# Substitutions in a nanobody against a Clostridium MazG-like protein

Target, a MazG-like family protein from Clostridium (possibly one domain of it): MENNQDLKIMVDDIEMLLDGILLSGVSVTLGGTLREVNRLAVSCDKFGLKEGASMLFKLEEALKMKRHSLNFDLDEVVKILAVLGSYVSLIKDKMKKL

Starting binder, a 115-residue nanobody: QVQLQESGGGLVQAGGSLRLSCAVSGITVSELVSYWYRQAPGKQRELVAIIFIPDRKVYADSAKGRFTISRDNTKNTVYLQMDNLKPEDTAVYYCNAIKNDVRYWGQGTQVTVSS

Structure prediction before any mutation:
């Protein structure tokens, strides 16, 4: 019951994070964004969502590279966001069947 | 081999509409996260719309309320319906897709909106 609600909140938070990154054109405030990406990756791991955690850790790494590069790799970040967004949509669909 | 072929671009007056098509071959469109981005000369690429699996859609603020991304599994095609076009929408529009960490892309189609 509470685990289901906590999972829903986490999934909604991930969606909000992804949408925020997408809407800003992947030009986000890296400090706060990086902390939120890491928090959600750790949360996914605690819920046993290993694929979600792995993708969020990869997103964190890719966004860190932006801070040190004149040629930010937009294509890699968009790829991670696309895969993670579909993963989250699948989880939400499974949650509706409960 | 996978190919993405854009079509439907052209010249249109402000306030007009266009529908862009991204015909996909070599892979089933329902297995793809598909998106449109655009680039005007001298500007950075801008993500316009993305459609996730199975069907969640997200739009950039510049497109929200005017553009609609969709999928037609029967025609294996992704669409971008663009309504109430503005001169600021003038750009080359690119269709991209992703499956299993592999990205596919088209050649782009020019959209020009005259005032």
């Amino acid at each position: 019951m509470e685990n289901n609600q906590d999972l829903k909140i986490m999934v909604d938070d991930i969606e909000m994070l992804l949408d925020g990154i997408l809407l800003s054109g992947v030009s986000v405030t890296l400090g706060g964004t990086l902390r939120e990406v890491n928090r959600l990756a750790v949360s996914c791991d605690k819920f046993g969502l290993k694929e979600g955690a792995s993708m969020l850790f990869k997103l964190e790494e890719a966004l860190k590279m932006k801070r040190h590069s004149l040629n930010f790799d937009l294509d890699e970040v968009v790829k991670i966001l696309a895969v993670l967004g579909s993963y989250v949509s699948l989880i939400k669909d499974k949650m509706k069947k409960l | 081999q996978v190919q993405l072929q854009e079509s439907g671009g052209g010249l249109v007056q402000a306030g007009g509409s266009l529908r862009l098509s991204c015909a996909v071959s070599g892979i089933t469109v329902s297995e793809l996260v598909s998106y449109w981005y655009r680039q005007a000369p001298g500007k950075q690429r801008e993500l316009v719309a993305i459609i996730f699996i199975p069907d969640r859609k997200v739009y950039a603020d510049s497109a929200k309320g005017r553009f609609t991304i969709s999928r037609d599994n029967t025609k294996n095609t992704v669409y971008l319906q663009m309504d109430n076009l503005k001169p600021e929408d003038t750009a080359v529009y690119y269709c991209n897709a992703i499956k299993n960490d592999v990205r596919y892309w088209g050649q782009g189609t020019q959209v020009t909106v005259s005032s």

The site is helical. One stretch of the target contributes E15, D19, L22 and L23, and another runs from D75 to D93, including V78, K79, A82, G85 and S86. Residues are numbered sequentially along each chain, without an antibody numbering scheme.

All structures here are computed, and every effect on binding is judged from those models rather than measured. Each design is compared with the working design, meaning the best so far, which is initially the starting nanobody.

## I53→Y

In the I53→Y variant, the binder's predicted hold on the target is much weaker. I53, in CDR2, only grazes the target's S86 and S89. With tyrosine there is no reliable pose to inspect, but a large, rigid ring may be too much to fit against this helix.

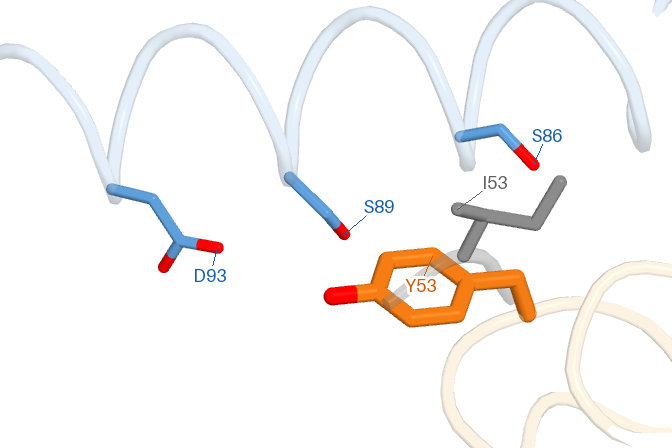
I53→Y near target S86, S89 and D93, with the old side chain in gray, the new one in orange and target residues in blue. In every panel, a dashed line is a polar contact in that particular model; the discussion ignores those that don't recur across predictions.

## R56→P

Following R56→P, the nanobody is predicted to bind more weakly. In CDR2, R56 lies against the target's E15 and forms salt bridges with E15 and D19. Proline cannot pair with these acids and also constrains the backbone. Either could matter, though the variant's placement is too uncertain to tell.

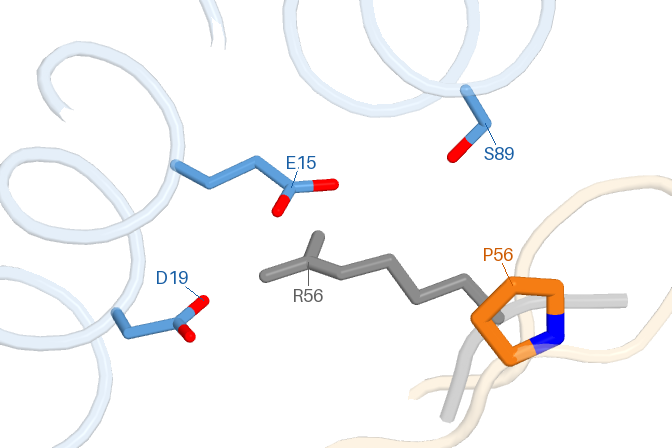
R56→P laid onto the working design's pose, with target E15, D19 and S89.

## I53→Y + I98→D

Under I53→Y + I98→D, computed affinity goes down sharply. The binder's I98, in CDR3, normally rests on the target's K79 and A82. Aspartate might seem a good partner for lysine, but it gives up a nonpolar surface. No convincing complex emerges, and since I53→Y causes a large drop alone, the aspartate's own effect is unknown.

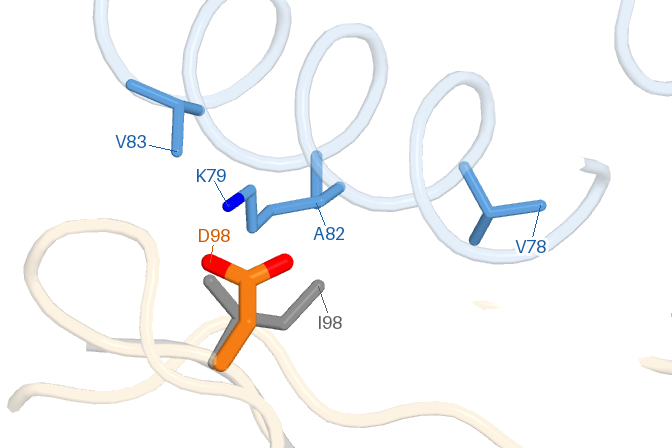
I98→D overlaid on the working design's pose, with target V78, K79, A82 and V83.

## F52→K + I53→Y

This design models F52→K + I53→Y, which appears to impair binding severely. The CDR2 residue F52 covers the target's L22, A82 and G85, a largely nonpolar patch that offers lysine little. The model cannot settle on a pose, and with the tyrosine also present, this design does not isolate the lysine's effect.

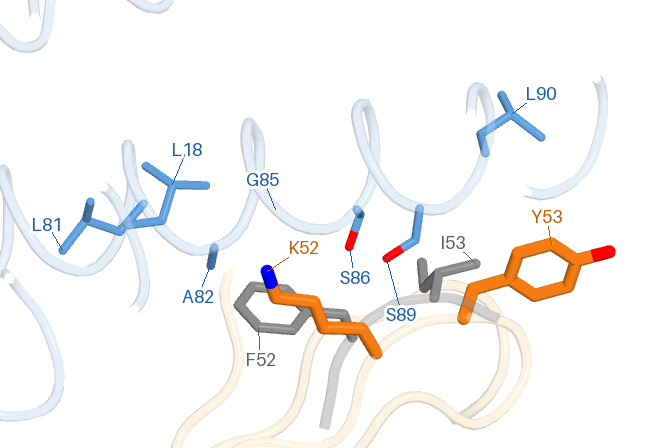
F52→K + I53→Y laid onto the working design's pose, with target L18, L81, A82, G85, S86, S89 and L90.

## F52→P

With F52→P introduced, the predicted verdict is a large impairment. The target's A82 has only a methyl group and G85 has no side chain, leaving room for a ring to lie close to the helix while touching L22. Proline probably cannot fill that space and may distort the loop, although no dependable pose confirms this.

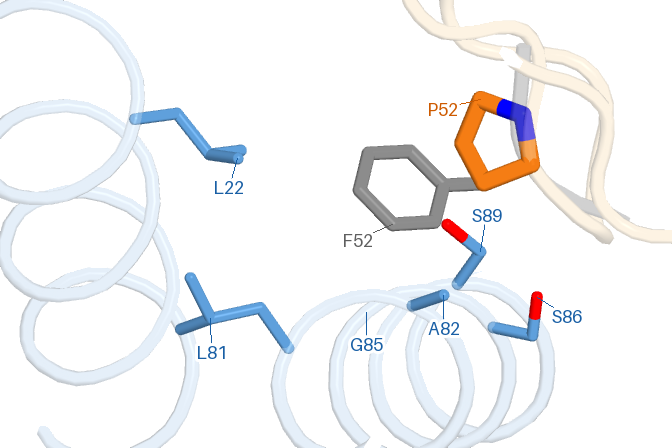
F52→P superimposed on the working design's pose, with target L22, L81, A82, G85, S86 and S89.

## F52→K

If F52→K is made alone, binding is predicted to be far poorer. Lysine is long enough to reach the patch around target L22, but it lacks a flat face and brings a charge that is costly to bury. The pose is again uncertain. Taken with proline, this suggests that the position needs hydrophobic bulk.

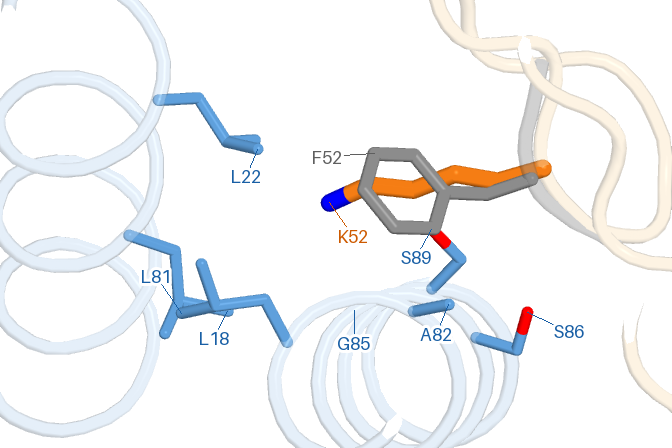
F52→K laid onto the working design's pose, with target L18, L22, L81, A82, G85, S86 and S89.

## I53→L

In the I53→L variant, the modelled hold on the target is essentially unchanged. Leucine brushes the target's S86 and S89 just as isoleucine does. The two are equal in size and both nonpolar, so the branch point seems unimportant in such a light contact. The working design keeps I53.

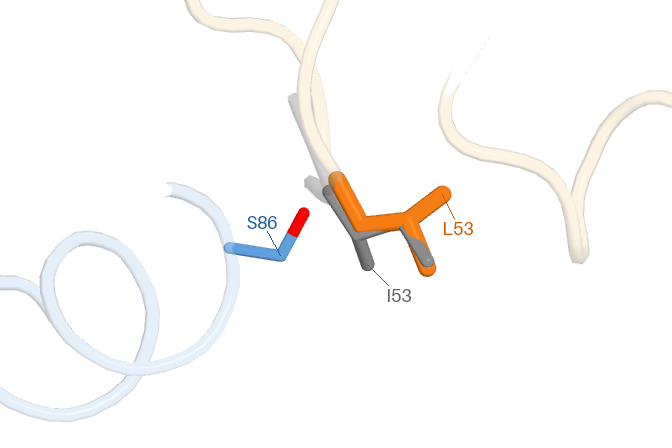
I53→L beside target S86.

## I53→K

Following I53→K, the binder is expected to bind more weakly. Lysine could in principle hydrogen-bond to the target serines that isoleucine skims, but the model finds no trustworthy arrangement. Comparing tyrosine, leucine and lysine, I would infer that position 53 prefers a medium-sized aliphatic side chain.

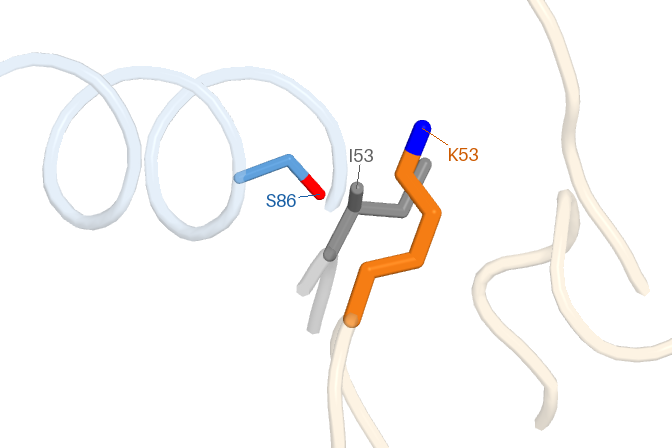
I53→K beside target S86.

## D101→N

Under D101→N, predicted affinity goes down. D101, in CDR3, makes only glancing contact with the target's K79 and V83. Asparagine keeps the shape but removes the negative charge, so attraction to K79 may be involved. That is tentative, since no salt bridge is seen beforehand and the variant has no reliable pose.

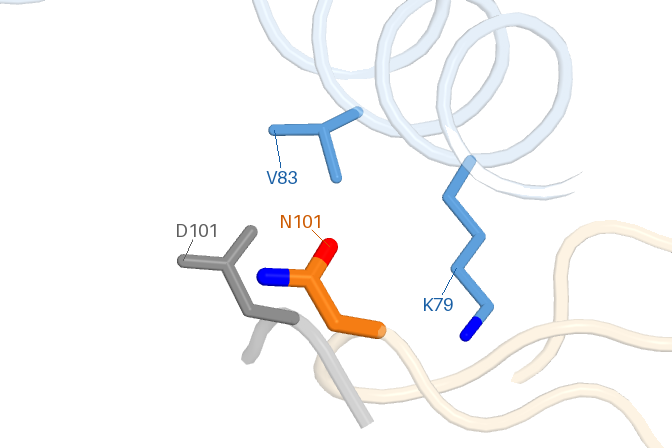
D101→N near target K79 and V83.

## V58→L

Here the model carries V58→L, which appears to enhance binding greatly. In CDR2, V58 sits against the target's D19 and L22. Leucine keeps both and extends to L23, so the extra carbon plausibly completes a hydrophobic cluster with the two target leucines.

Elsewhere, the binder's F52 picks up target L18, while framework residue R45 loses its packing against target L74. This becomes the working design.

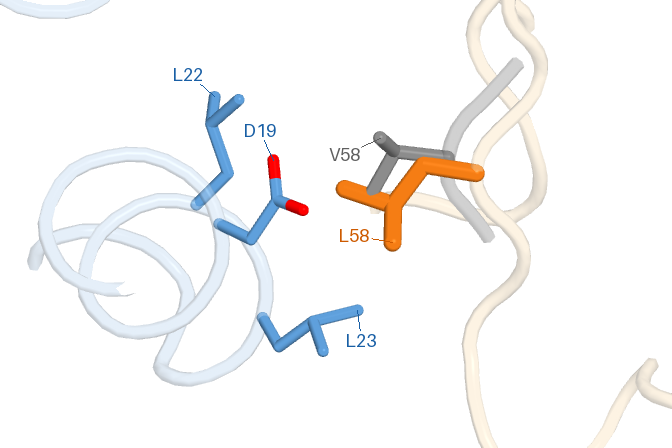
V58→L with target D19, L22 and L23.

## L58→F

With L58→F introduced, the computed verdict is a severe impairment. Phenylalanine is hydrophobic too, but gives no credible pose in place of leucine's fit against target D19, L22 and L23. Size and shape seem to matter here: valine falls short, while an aromatic ring may be too broad. L58 stays.

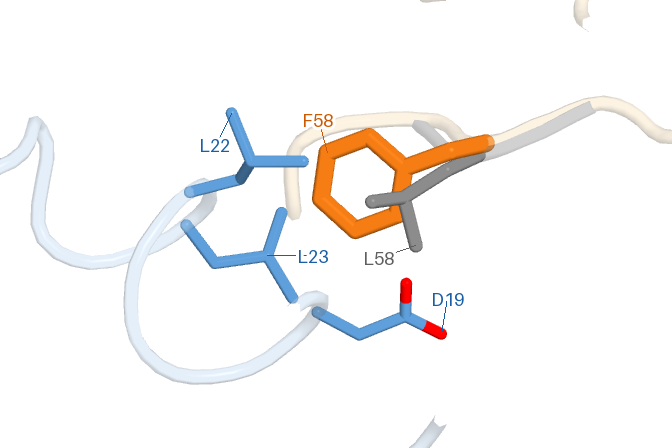
L58→F laid onto the working design's pose, with target D19, L22 and L23.

## R56→L

If R56→L is made, predicted binding is far poorer. Leucine could offer some packing against the target's E15, but cannot replace the salt bridges to E15 and D19, and the pose becomes uncertain. Since leucine lacks proline's backbone restrictions, the loss of arginine's charge and reach is the likeliest explanation for both results.

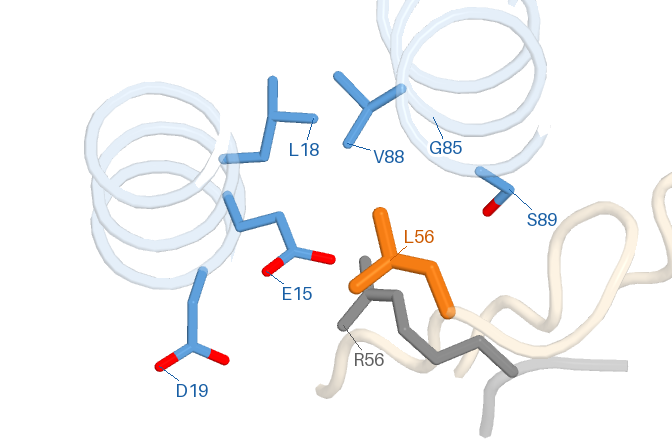
R56→L with target E15, L18, D19, G85, V88 and S89.

## I98→L

In the I98→L variant, the predicted hold on the target is much weaker. Both side chains lie against the target's K79, so the local contact does not explain the drop.

The differences show up elsewhere. The binder's F52 loses target L18, and L58 loses target L23, which binder D61 now touches. Moving the branch point may shift how the whole nanobody sits, undoing contacts gained with V58→L. I98 is retained.

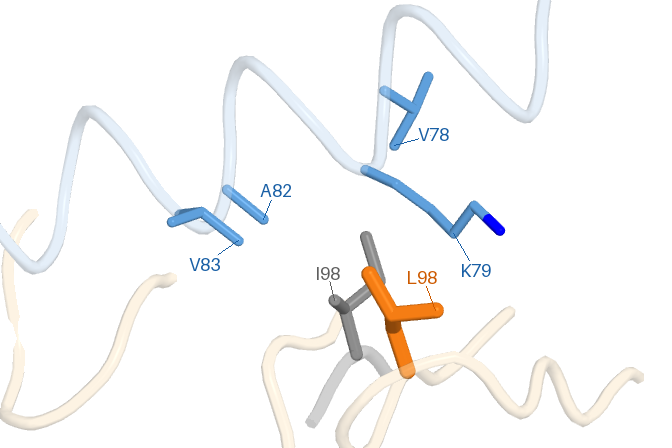
I98→L with target V78, K79, A82 and V83.

## L58→M + V102→I

Following L58→M + V102→I, the nanobody is predicted to bind far more weakly. Flexible methionine replaces the branched leucine on target D19, L22 and L23, while isoleucine enlarges a CDR3 residue that hardly reaches target K79. Position 58 is the more obvious suspect, but without a usable pose or either single substitution, the cause stays open.

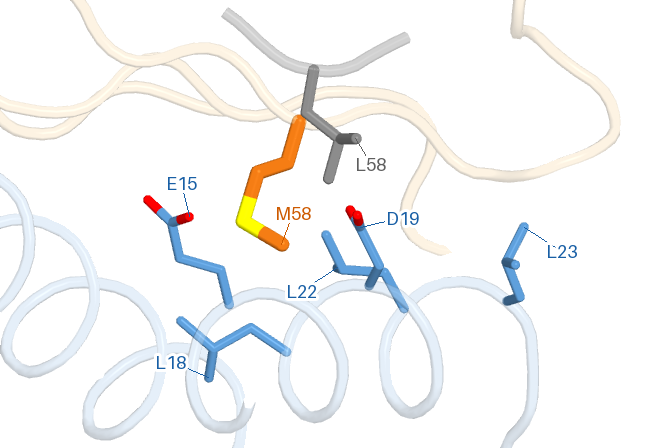
L58→M with target E15, L18, D19, L22 and L23.

## V102→D + R103→M

Under V102→D + R103→M, computed affinity goes up. In CDR3, R103 contacts the target's D75 and forms a salt bridge with it. Methionine gives up that bridge but lies across D75, V78 and K79, and the binder's I98 regains contact with target A82. D102, like the valine before it, only skims K79.

Broader packing may outweigh the lost ion pair, and a more negative loop may suit K79. Neither substitution is tested alone, so the credit belongs to the pair, and both enter the working design.

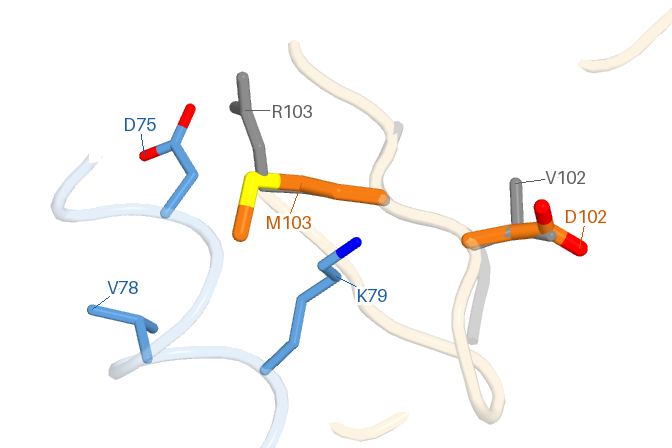
V102→D + R103→M with target D75, V78 and K79.

## Y35→M

The substitution modelled here is Y35→M, and it appears to enhance binding. This CDR1 position rests on the target's V78 with either side chain. A slimmer, flexible methionine may fit the valine more comfortably, but the contacts do not explain the gain: the binder's F52 actually loses target L18, and L58 loses target L22. M35 is carried forward.

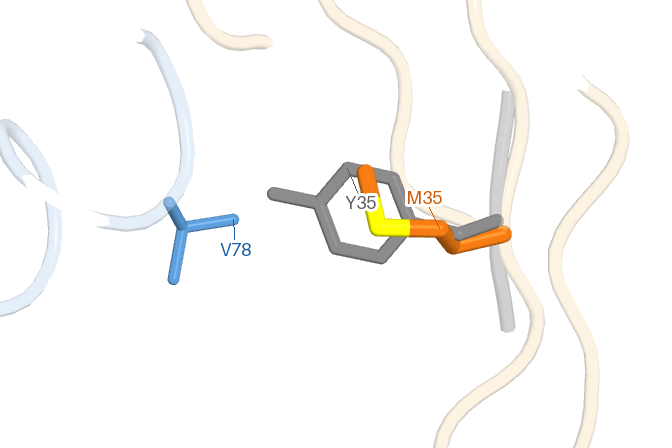
Y35→M against target V78.

## The best design

The best design overall carries Y35→M + V58→L + V102→D + R103→M. It is predicted to bind far better than the starting nanobody, and its interface is modelled with confidence.

Final sequence: QVQLQESGGGLVQAGGSLRLSCAVSGITVSELVSMWYRQAPGKQRELVAIIFIPDRKLYADSAKGRFTISRDNTKNTVYLQMDNLKPEDTAVYYCNAIKNDDMYWGQGTQVTVSS

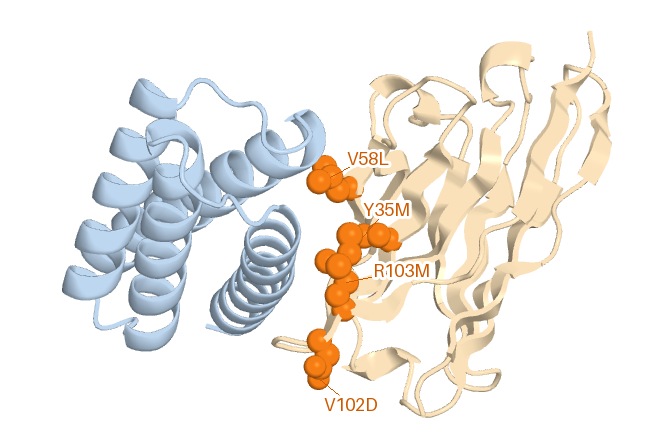
The whole final complex, with the target in pale blue, the binder in pale orange and side chains that differ from the start as orange spheres.

## What this target wants from a binder

The predictions favor a nonpolar center with selected charges around it. On the binder, F52 supplies a broad ring over target L22 and G85, and L58 reaches target D19 and L23 with a medium-sized branched side chain. Framework L47 also covers target L22, and V33 covers target A82, though neither is varied here.

Around the target's V78 and K79, the models favor aliphatic and methionine packing: M35 on V78, I98 on V78, K79 and A82, and M103 on D75, V78 and K79. The support for M103 comes only in combination with D102.

Among the charges, the predictions favor keeping R56 opposite the target's E15 and D19, and more tentatively D101 near its K79. The salt bridge from position 103 to target D75 appears dispensable. The final model also has backbone hydrogen bonds linking binder D101 to target K79 and binder I53 to target S86. Position 53 accepts isoleucine or leucine.

The models argue against proline or lysine at 52, tyrosine or lysine at 53, proline or leucine at 56, and phenylalanine at 58. Even conservative substitutions need checking, since I98→L and D101→N both lower predicted binding.